A phenylalanine on a helix, with acidic and basic side chains nearby, marks this site on a tetratricopeptide repeat protein from Acinetobacter. The binder is an antibody Fv, its heavy (HC) and light (LC) chains each numbered sequentially. Every structure and every effect on binding described here is computed, not measured.

Target sequence: ITLVQLDQSEKAVQVYDELISQFKDSKIEEIQGILAKAYFNNGVALGDLDQSEKAVQVYAEFISQFKDSKNEEIQDAITRATKKIARNKL

Starting binder: VH: QVQLVQSGAEVKKPGASVKVSCKASGYTFTRYYISWVRQAPGQGLEWMGWIDPKNGNTSYNQKLQGRVTMTTDTSTSTAYMELRSLRSDDTAVYYCARNARRESPYFAYWGQGTLVTVSS VL: DIVMTQSPDSLAVSLGERATINCKSSQSLRDFFYGGDFVTWYQQKPGQPPKLLIYWASNRASGVPDRFSGSGSGTDFTLTISSLQAEDVAVYYCQSSDDDGTTFGQGTKLEIK

Backbone model:
């Protein structure tokens, strides 16, 4: 495999950071779904870039932002993000 | 070129332990998980666990009942899998495999396999 | 625990004909956040390690011939070889993973009829 995964992940982080910045305070449900995906996938992309400290920070922000969500998929993602934080700390 | 080169075949008696090595080259060792997968003769693939070489964290298949320990040595870019309290049904080819990306759980790169035979 | 069940266990297909291998998961493999189904297919020839064919249900790995394709969603997935070649004789495995681990199907042996 010759593809440069770092370039794809760096572009992904840029896109997700922009989405988070633009929509962070929205209360609209559809935008909340987009924002949740941006947080979670930003953490994953940062992990792929070997930026574990930043990835942990982004997952923590995701959990804080969405902890009271009634959306079952978002609650599942919070469980997943919690595990990723624990596995990246040390 | 990514390569995973495993230690040679082993013959063990029941109750013993075996430790298989997997030397990685061609990439930054700490950036990708290493999984271990075994295959009994004529049987399918069974995932044993993964290790994160960056921090030593592991996740093991519960069916192995705590008999497995995975470690790495980052100074030699080598992963190890130790299986204790061997039984005859542990006879298998043992593979190491690297994830395609750190958090992408499919295996683009595999070692050549190590046959471990457990017989009395 | 996710269980991956392949069918059939073995399959004989004439050269040049279509081969179809199915994989069913015990629960949905849809990753809502990634936006895809995490299913991977491998080919294994005797005495060799598995070789990656398909990832994320339908993406062909580098160097894999166009006759190989993956499809399906949710719990039901298919590997198709559109025109079987002699070198395609192998055992095929599907795989899924979650954050805690990886599960393989039991394998499907493909032979020439």
């Amino acid at each position: 495999i010759t593809l440069v995964q770092l370039d794809q992940s760096e572009k992904a982080v840029q896109v997700y950071d922009e989405l988070i910045s633009q929509f962070k305070d929205s209360k609209i449900e559809e935008i909340q779904g987009i924002l949740a995906k941006a947080y979670f996938n930003n953490g994953v992309a940062l992990g792929d870039l070997d930026q574990s400290e930043k990835a942990v920070q982004v997952y923590a922000e995701f959990i804080s932002q969405f902890k009271d969500s009634k959306n079952e998929e978002i609650q599942d993602a919070i469980t997943r993000a919690t595990k990723k934080i624990a596995r990246n700390k040390l | 070129q990514v390569q995973l080169v495993q230690s040679g075949a082993e013959v063990k008696k029941p109750g013993a332990s075996v430790k298989v090595s997997c030397k990685a080259s061609g990439y930054t060792f700490t950036r990708y998980y290493i999984s271990w997968v075994r295959q009994a003769p004529g049987q399918g693939l069974e995932w044993m666990g993964w290790i994160d070489p960056k921090n030593g964290n592991t996740s093991y298949n519960q069916k192995l009942q705590g008999r497995v320990t995975m470690t790495t040595d980052t100074s030699t870019s080598t992963a190890y899998m130790e299986l204790r309290s061997l039984r005859s049904d542990d006879t298998a080819v043992y593979y190491c495999a690297r994830n395609a990306r750190r958090e992408s759980p499919y295996f683009a790169y595999w070692g050549q396999g190590t046959l471990v035979t457990v017989s009395s | 625990d996710i269980v991956m069940t392949q069918s059939p266990d073995s399959l004989a297909v004439s050269l040049g004909e279509r081969a179809t291998i199915n994989c069913k998961s015990s629960q949905s493999l849809r990753d809502f956040f990634y936006g895809g189904d995490f299913v991977t297919w491998y080919q294994q020839k005797p005495g060799q390690p598995p070789k990656l064919l398909i990832y994320w249900a339908s993406n062909r790995a580098s160097g894999v011939p166009d006759r190989f394709s993956g499809s399906g969603s949710g719990t039901d997935f298919t590997l198709t070889i559109s025109s079987l070649q002699a070198e395609d004789v192998a055992v095929y495995y599907c795989q899924s993973s979650d954050d805690d681990g990886t599960t393989f199907g039991q394998g499907t042996k493909l032979e020439i009829k």

Residues labelled HC or LC are the antibody's; all others are the target's, including that phenylalanine, Phe40. Each design is compared with its parent, the best design up to that point.

## Design 1

Q: HC Asn55 hydrogen-bonds to the Arg87 backbone and rests against Leu90. What follows from mutating HC Asn55 to Glu?

A: The mutation is predicted to be deleterious and is dropped. The modelled pose is uncertain, so new contacts cannot be read. Glutamate lacks asparagine's hydrogen-bond donor, which may matter beside the target's backbone.

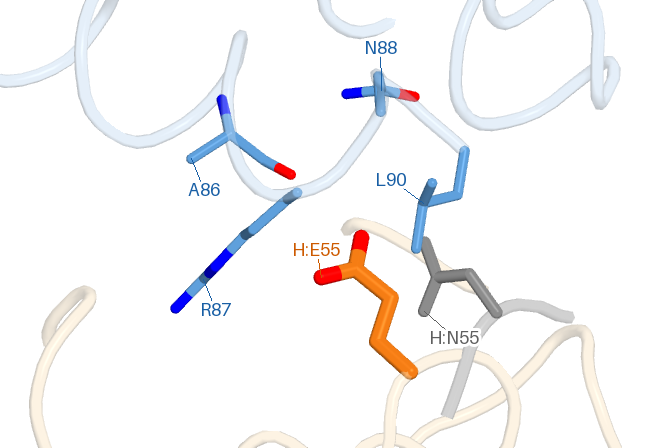
HC Asn55 to Glu near Arg87 and Leu90, with the old side chain gray, the new one orange and target residues blue. Throughout, dashed lines are the polar contacts of just the one model drawn; the text goes by what most predictions agree on, which may be fewer bonds.

## Design 2

Q: HC Lys54 forms a salt bridge with Asp50 and a hydrogen bond with Ser52; HC Arg101 lies against Asp48. How do HC Lys54 to Arg and HC Arg101 to Leu fare?

A: This is a better predicted binder and becomes the parent. HC Arg54 gives up the salt bridge but hydrogen-bonds to Ser52 and Asn88 and touches Leu90. HC Leu101 meets Gln5 and Leu6 as well as Asp48. Wider hydrogen bonding, nonpolar packing or both may be responsible.

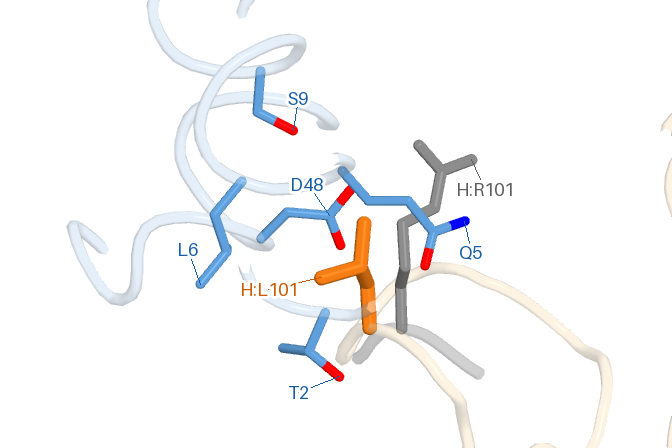
HC Arg101 to Leu, with Gln5, Leu6 and Asp48.

## Design 3

Q: HC Asp52 only grazes Arg87. What does HC Asp52 to Asn do?

A: It is predicted to be strongly deleterious, with no reliable pose, and is discarded. So slight a contact does not explain this; the acid may support its loop or complement the nearby positive charge.

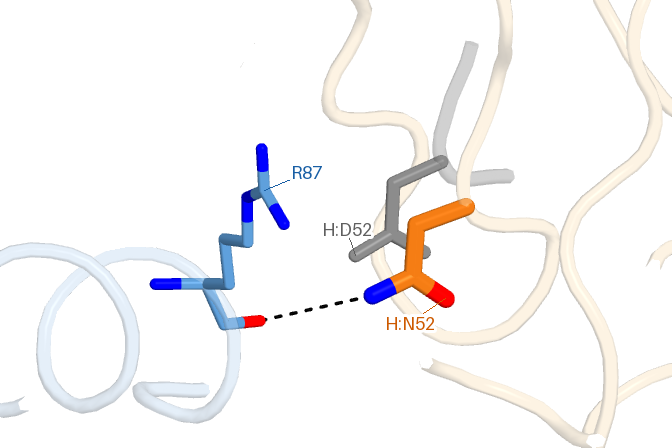
HC Asp52 to Asn, beside Arg87.

## Design 4

Q: HC Arg102 hydrogen-bonds to Asn88. HC Glu103 pairs with Lys84, lies along Val44, Gly47 and Asp48, and bonds to Asp48 through its backbone. LC Ser62 brushes Ile1. What of HC Arg102 to Val, HC Glu103 to Asp and LC Ser62 to Arg?

A: The result is a much poorer predicted binder, and the parent stays. No trustworthy pose emerges. Shortening two interacting CDR-H3 side chains could be the cause, but no mutation is isolated.

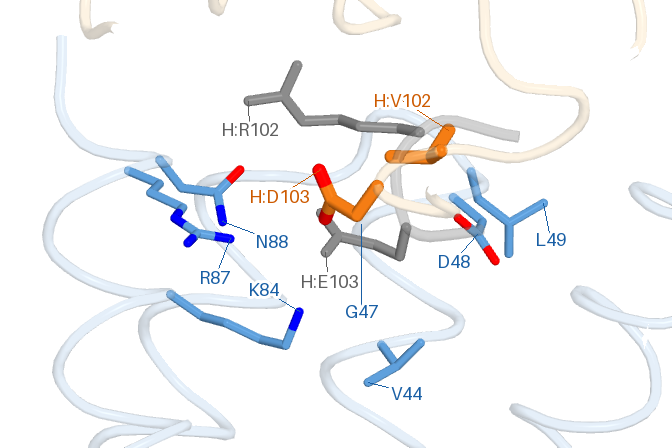
HC Arg102 to Val and HC Glu103 to Asp, laid onto the parent's pose near Asp48, Lys84 and Asn88.

## Design 5

Q: HC Pro105 has no lasting target contact, LC Phe32 touches Lys37 and Glu73, and LC Tyr34 skims Asn41. What happens with HC Pro105 to Trp, LC Phe32 to Ser and LC Tyr34 to Leu?

A: The set is predicted to be beneficial and is carried forward. LC Ser32 hydrogen-bonds to Glu73 and LC Leu34 settles against Phe40, while HC Trp105 finds no steady partner. Elsewhere, LC Asp99 gains salt bridges to Lys84 and Arg87. Matching polar with polar and nonpolar with nonpolar plausibly helps, though credit cannot be divided.

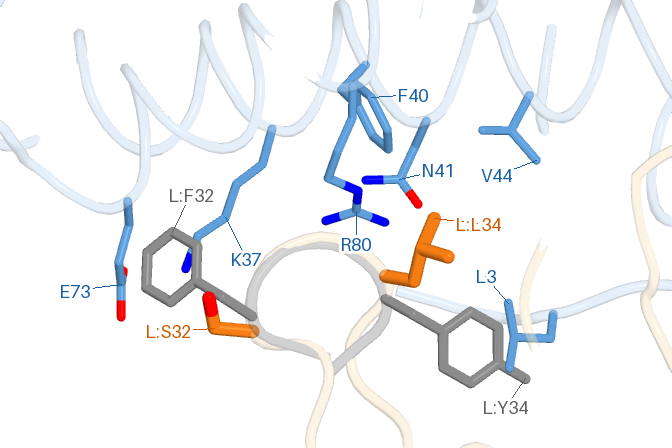
LC Tyr34 to Leu and LC Phe32 to Ser, with Phe40 and Glu73.

## Design 6

Q: HC Asn57 lightly touches Ala86 and Arg87, LC Ser32 bonds to Glu73, and LC Leu34 contacts Phe40. How do HC Asn57 to Gln, LC Ser32 to Ile and LC Leu34 to Met compare?

A: They are predicted to be neutral and are not kept. HC Gln57 remains peripheral, LC Ile32 leans on Glu73, and LC Met34 covers Phe40 and Val44. Methionine seems an adequate nonpolar substitute.

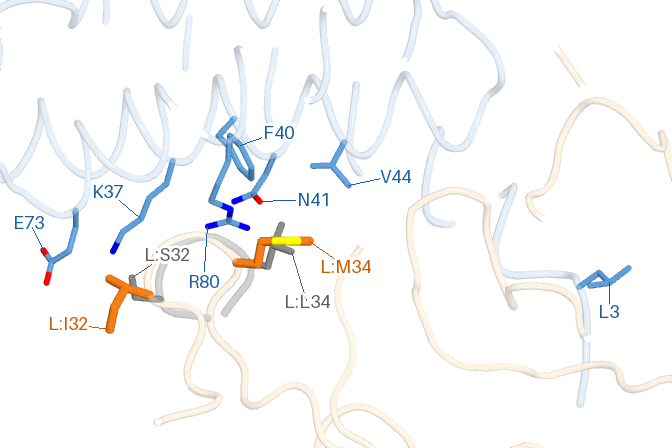
LC Leu34 to Met and LC Ser32 to Ile, near Phe40, Val44 and Glu73.

## Design 7

Q: LC Phe38 makes no persistent contact with the target. What is the effect of LC Phe38 to Arg?

A: A better predicted binder results, and it becomes the parent. LC Arg38 sits near Arg80, a like charge, which does not explain the gain. The benefit may be indirect: HC Arg31 and HC Arg102 gain hydrogen bonds with Asp48, and LC Tyr55 reaches Val4.

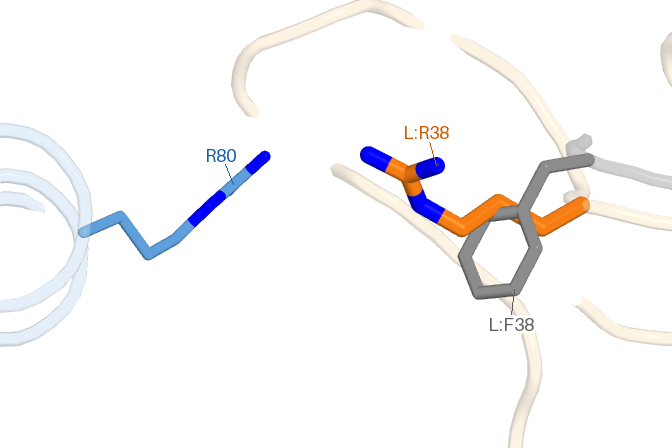
LC Phe38 to Arg, beside Arg80.

## Design 8

Q: HC Glu103 forms a salt bridge with Lys84, and LC Ser32 a hydrogen bond with Glu73. What comes of HC Glu103 to Tyr with LC Ser32 to Asp?

A: The pair is predicted to be deleterious and is set aside. HC Tyr103 keeps the backbone bond to Asp48 and adds a bond to Asn88, but loses the salt bridge. LC Asp32 puts an acid beside Glu73. Either electrostatic change could be costly.

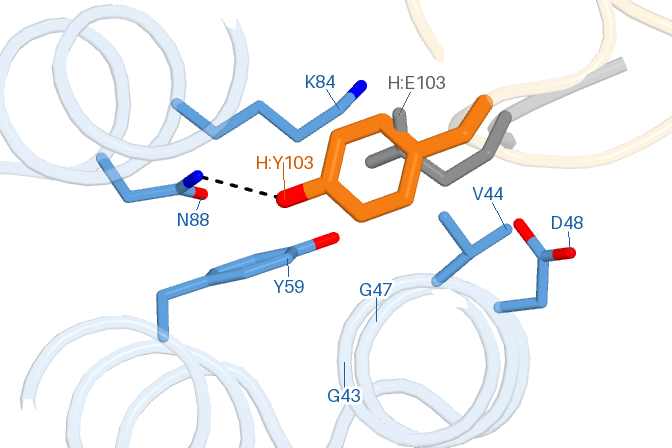
HC Glu103 to Tyr, with Asp48, Lys84 and Asn88.

## Design 9

Q: HC Asn57 sits at the fringe of Ala86 and Arg87. How does HC Asn57 to Val fare?

A: It is predicted to be neutral, so the parent stands. Valine makes no steady target contact, suggesting that the asparagine contributes little.

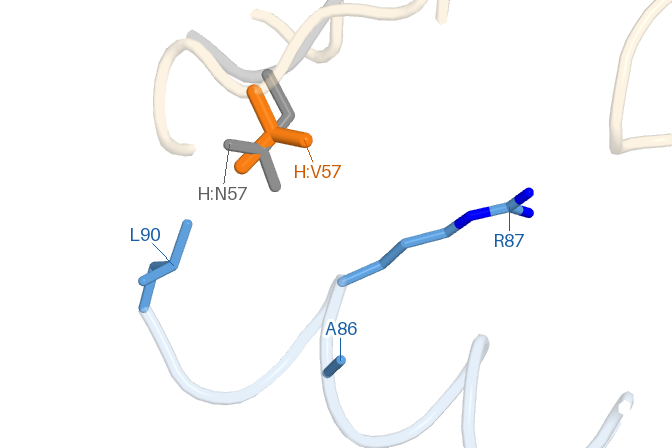
HC Asn57 to Val, near Ala86 and Arg87.

## Design 10

Q: HC Asp52 grazes Arg87, and LC Asp31 forms a salt bridge with Arg80. What do HC Asp52 to Glu and LC Asp31 to Thr produce?

A: They give a far poorer predicted binder and are dropped. LC Thr31 loses the bridge, although LC Asp98 and LC Asp99 take up Arg80. HC Glu52 still grazes Arg87, but HC Arg54 and HC Asn55 lose bonds to the target's backbone. Alongside design 3, this hints that HC position 52 needs aspartate's length as well as its charge, though the lost bridge may also account for the drop.

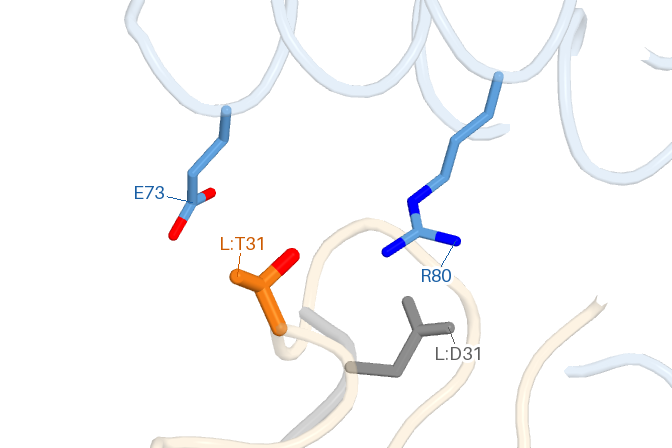
LC Asp31 to Thr, with Glu73 and Arg80.

## Design 11

Q: HC Tyr33 and HC Asn57 both brush Arg87, while LC Arg30 has no steady target contact. What follows from HC Tyr33 to Phe, HC Asn57 to Val and LC Arg30 to Tyr?

A: The combination is predicted to be beneficial and becomes the parent. HC Phe33 lies against Arg87, which gains a salt bridge with HC Glu103. HC Val57 stays marginal, and LC Tyr30 has no lasting contact. Since the valine alone is neutral in design 9, closer engagement of Arg87 is a plausible reason, but the phenylalanine is not tested separately.

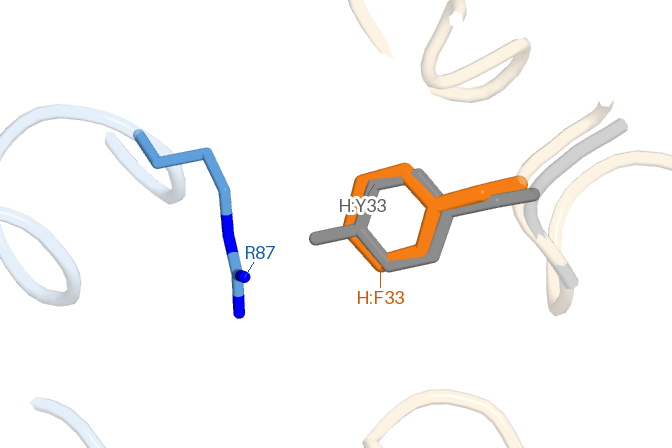
HC Tyr33 to Phe, beside Arg87.

## Design 12

Q: LC Ser32 bonds to Glu73, LC Leu34 touches Phe40, and LC Arg38 lies near Arg80. What about LC Ser32 to Arg, LC Leu34 to Ser and LC Arg38 to Trp?

A: This is a poorer predicted binder and is not retained. LC Arg32 gains a salt bridge with Glu73, but LC Ser34 leaves Phe40 and LC Trp38 has no steady partner. Losing the leucine or the arginine favored in design 7 may outweigh the new bridge.

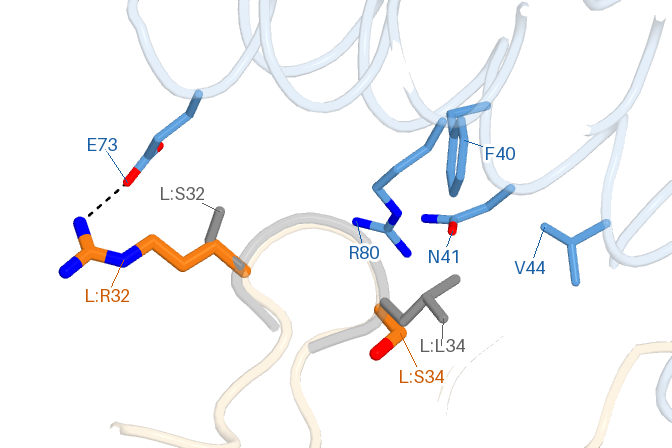
LC Ser32 to Arg and LC Leu34 to Ser, with Phe40 and Glu73.

## Design 13

Q: Salt bridges join LC Asp31 to Arg80, LC Asp99 to Lys84 and Arg87, and LC Asp100 to Lys83. How do LC Asp31 to Arg, LC Asp99 to Ser and LC Asp100 to Gln fare?

A: They are predicted to be strongly deleterious and are discarded. All these bridges vanish, and LC Arg31 faces a like charge in Arg80. LC Asp98 picks up Arg80, but this basic helix probably needs more acidic partners.

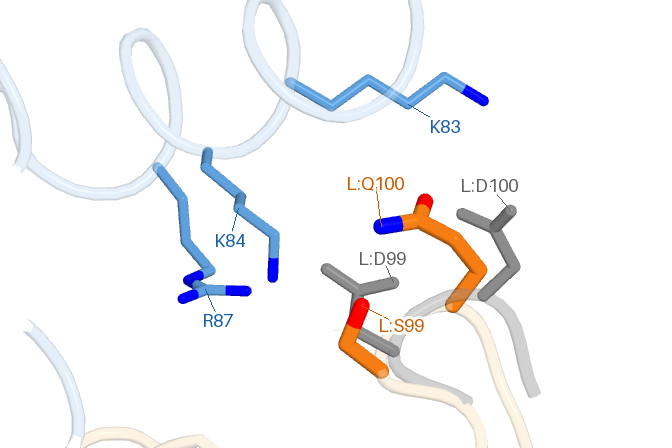
LC Asp99 to Ser and LC Asp100 to Gln, with Lys83, Lys84 and Arg87.

## Design 14

Q: HC Ser104 skims Asp48. LC Phe33 nestles among Ala36, Lys37, Phe40, Phe62, Glu73, Ile74 and Ala77, and LC Leu34 also touches Phe40. What results from HC Ser104 to Glu, LC Phe33 to Asn and LC Leu34 to Phe?

A: The design is a much poorer predicted binder, and the parent stays. LC Asn33 retains only Phe40 and a backbone bond to Asn41, LC Phe34 loses Phe40, and HC Glu104 brings its charge close to Asp48. Vacating the largely hydrophobic pocket is a likely cause, though not an isolated one.

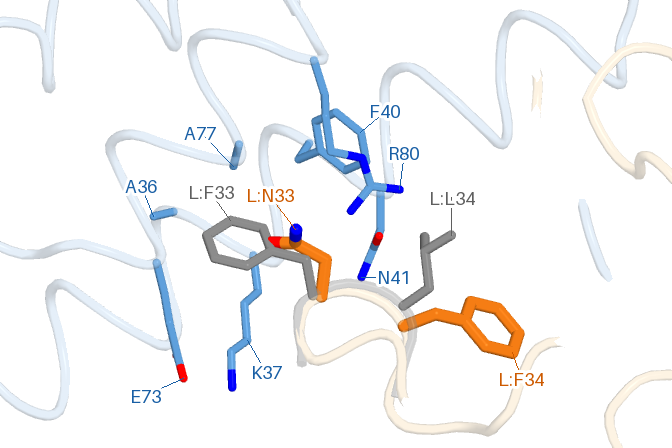
LC Phe33 to Asn and LC Leu34 to Phe, near Ala36, Phe40 and Ala77.

## Design 15

Q: HC Val57 brushes Arg87, and LC Leu34 rests on Phe40. What do HC Val57 to Trp and LC Leu34 to Asn do?

A: The pair is predicted to be strongly deleterious and is dropped. HC Trp57 lies against Arg87, while LC Asn34 trades Phe40 for a hydrogen bond to Arg80. Lost nonpolar packing would fit designs 12 and 14, although tryptophan's bulk may contribute.

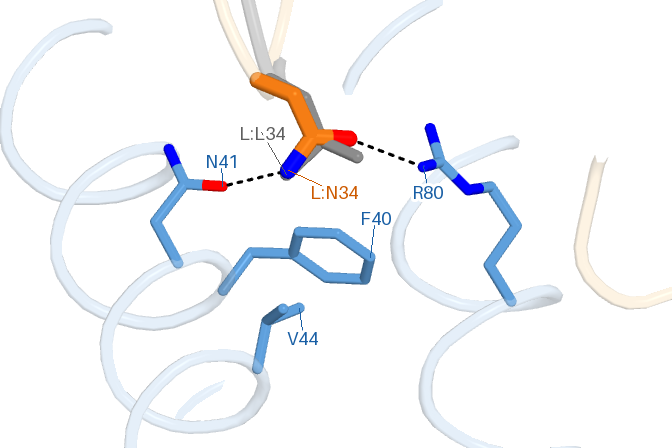
LC Leu34 to Asn, with Phe40 and Arg80.

## Design 16

Q: LC Ser32 hydrogen-bonds to Glu73. How does LC Ser32 to His compare?

A: The mutation is predicted to be neutral and is not adopted. Histidine touches Glu73 without the hydrogen bond, which suggests that the bond is dispensable.

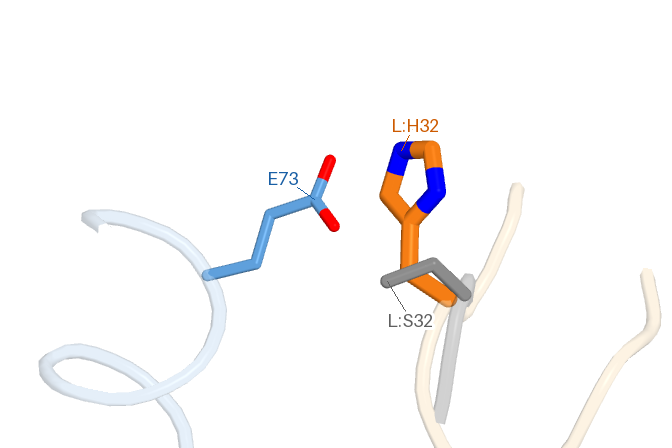
LC Ser32 to His, beside Glu73.

## What the target favors

Design 11 is the best overall, a far better predicted binder than the start, with a confidently modelled interface. It carries the mutations of designs 2, 5, 7 and 11.

Final binder: VH: QVQLVQSGAEVKKPGASVKVSCKASGYTFTRYFISWVRQAPGQGLEWMGWIDPRNGVTSYNQKLQGRVTMTTDTSTSTAYMELRSLRSDDTAVYYCARNALRESWYFAYWGQGTLVTVSS VL: DIVMTQSPDSLAVSLGERATINCKSSQSLYDSFLGGDRVTWYQQKPGQPPKLLIYWASNRASGVPDRFSGSGSGTDFTLTISSLQAEDVAVYYCQSSDDDGTTFGQGTKLEIK

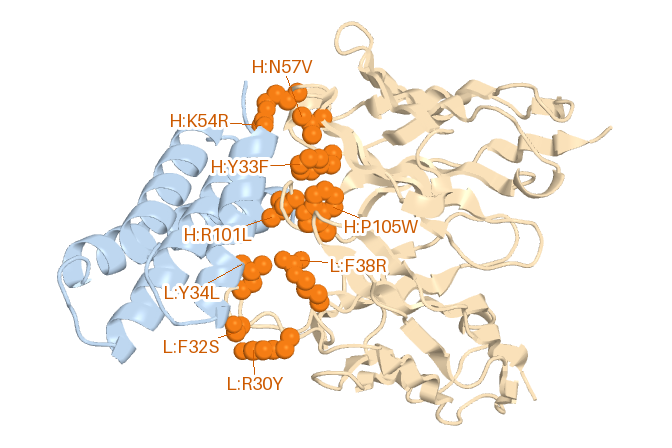
The final complex, with the target pale blue, the binder pale orange and side chains that differ from the start as orange spheres.

The predictions favor an aromatic ring at LC 33 in the pocket beside Phe40, with leucine or methionine at LC 34. They favor acids at LC 31, LC 99, LC 100 and HC 103, facing Arg80, Lys83, Lys84 and Arg87. The best design also sets HC Phe33 and HC Trp50 against Arg87, HC Leu101 against Leu6, and HC Arg54 within bonding reach of Ser52 and Asn88. Much of this evidence comes from grouped mutations; single mutations support HC Asp52, HC Asn55 and LC Arg38.

LC 32 tolerates several uncharged side chains, and HC 57 accepts asparagine, glutamine or valine. The predictions argue against stripping acids from opposite the basic helix, placing new acids beside Asp48 or Glu73, and putting small polar side chains at LC 33 or LC 34.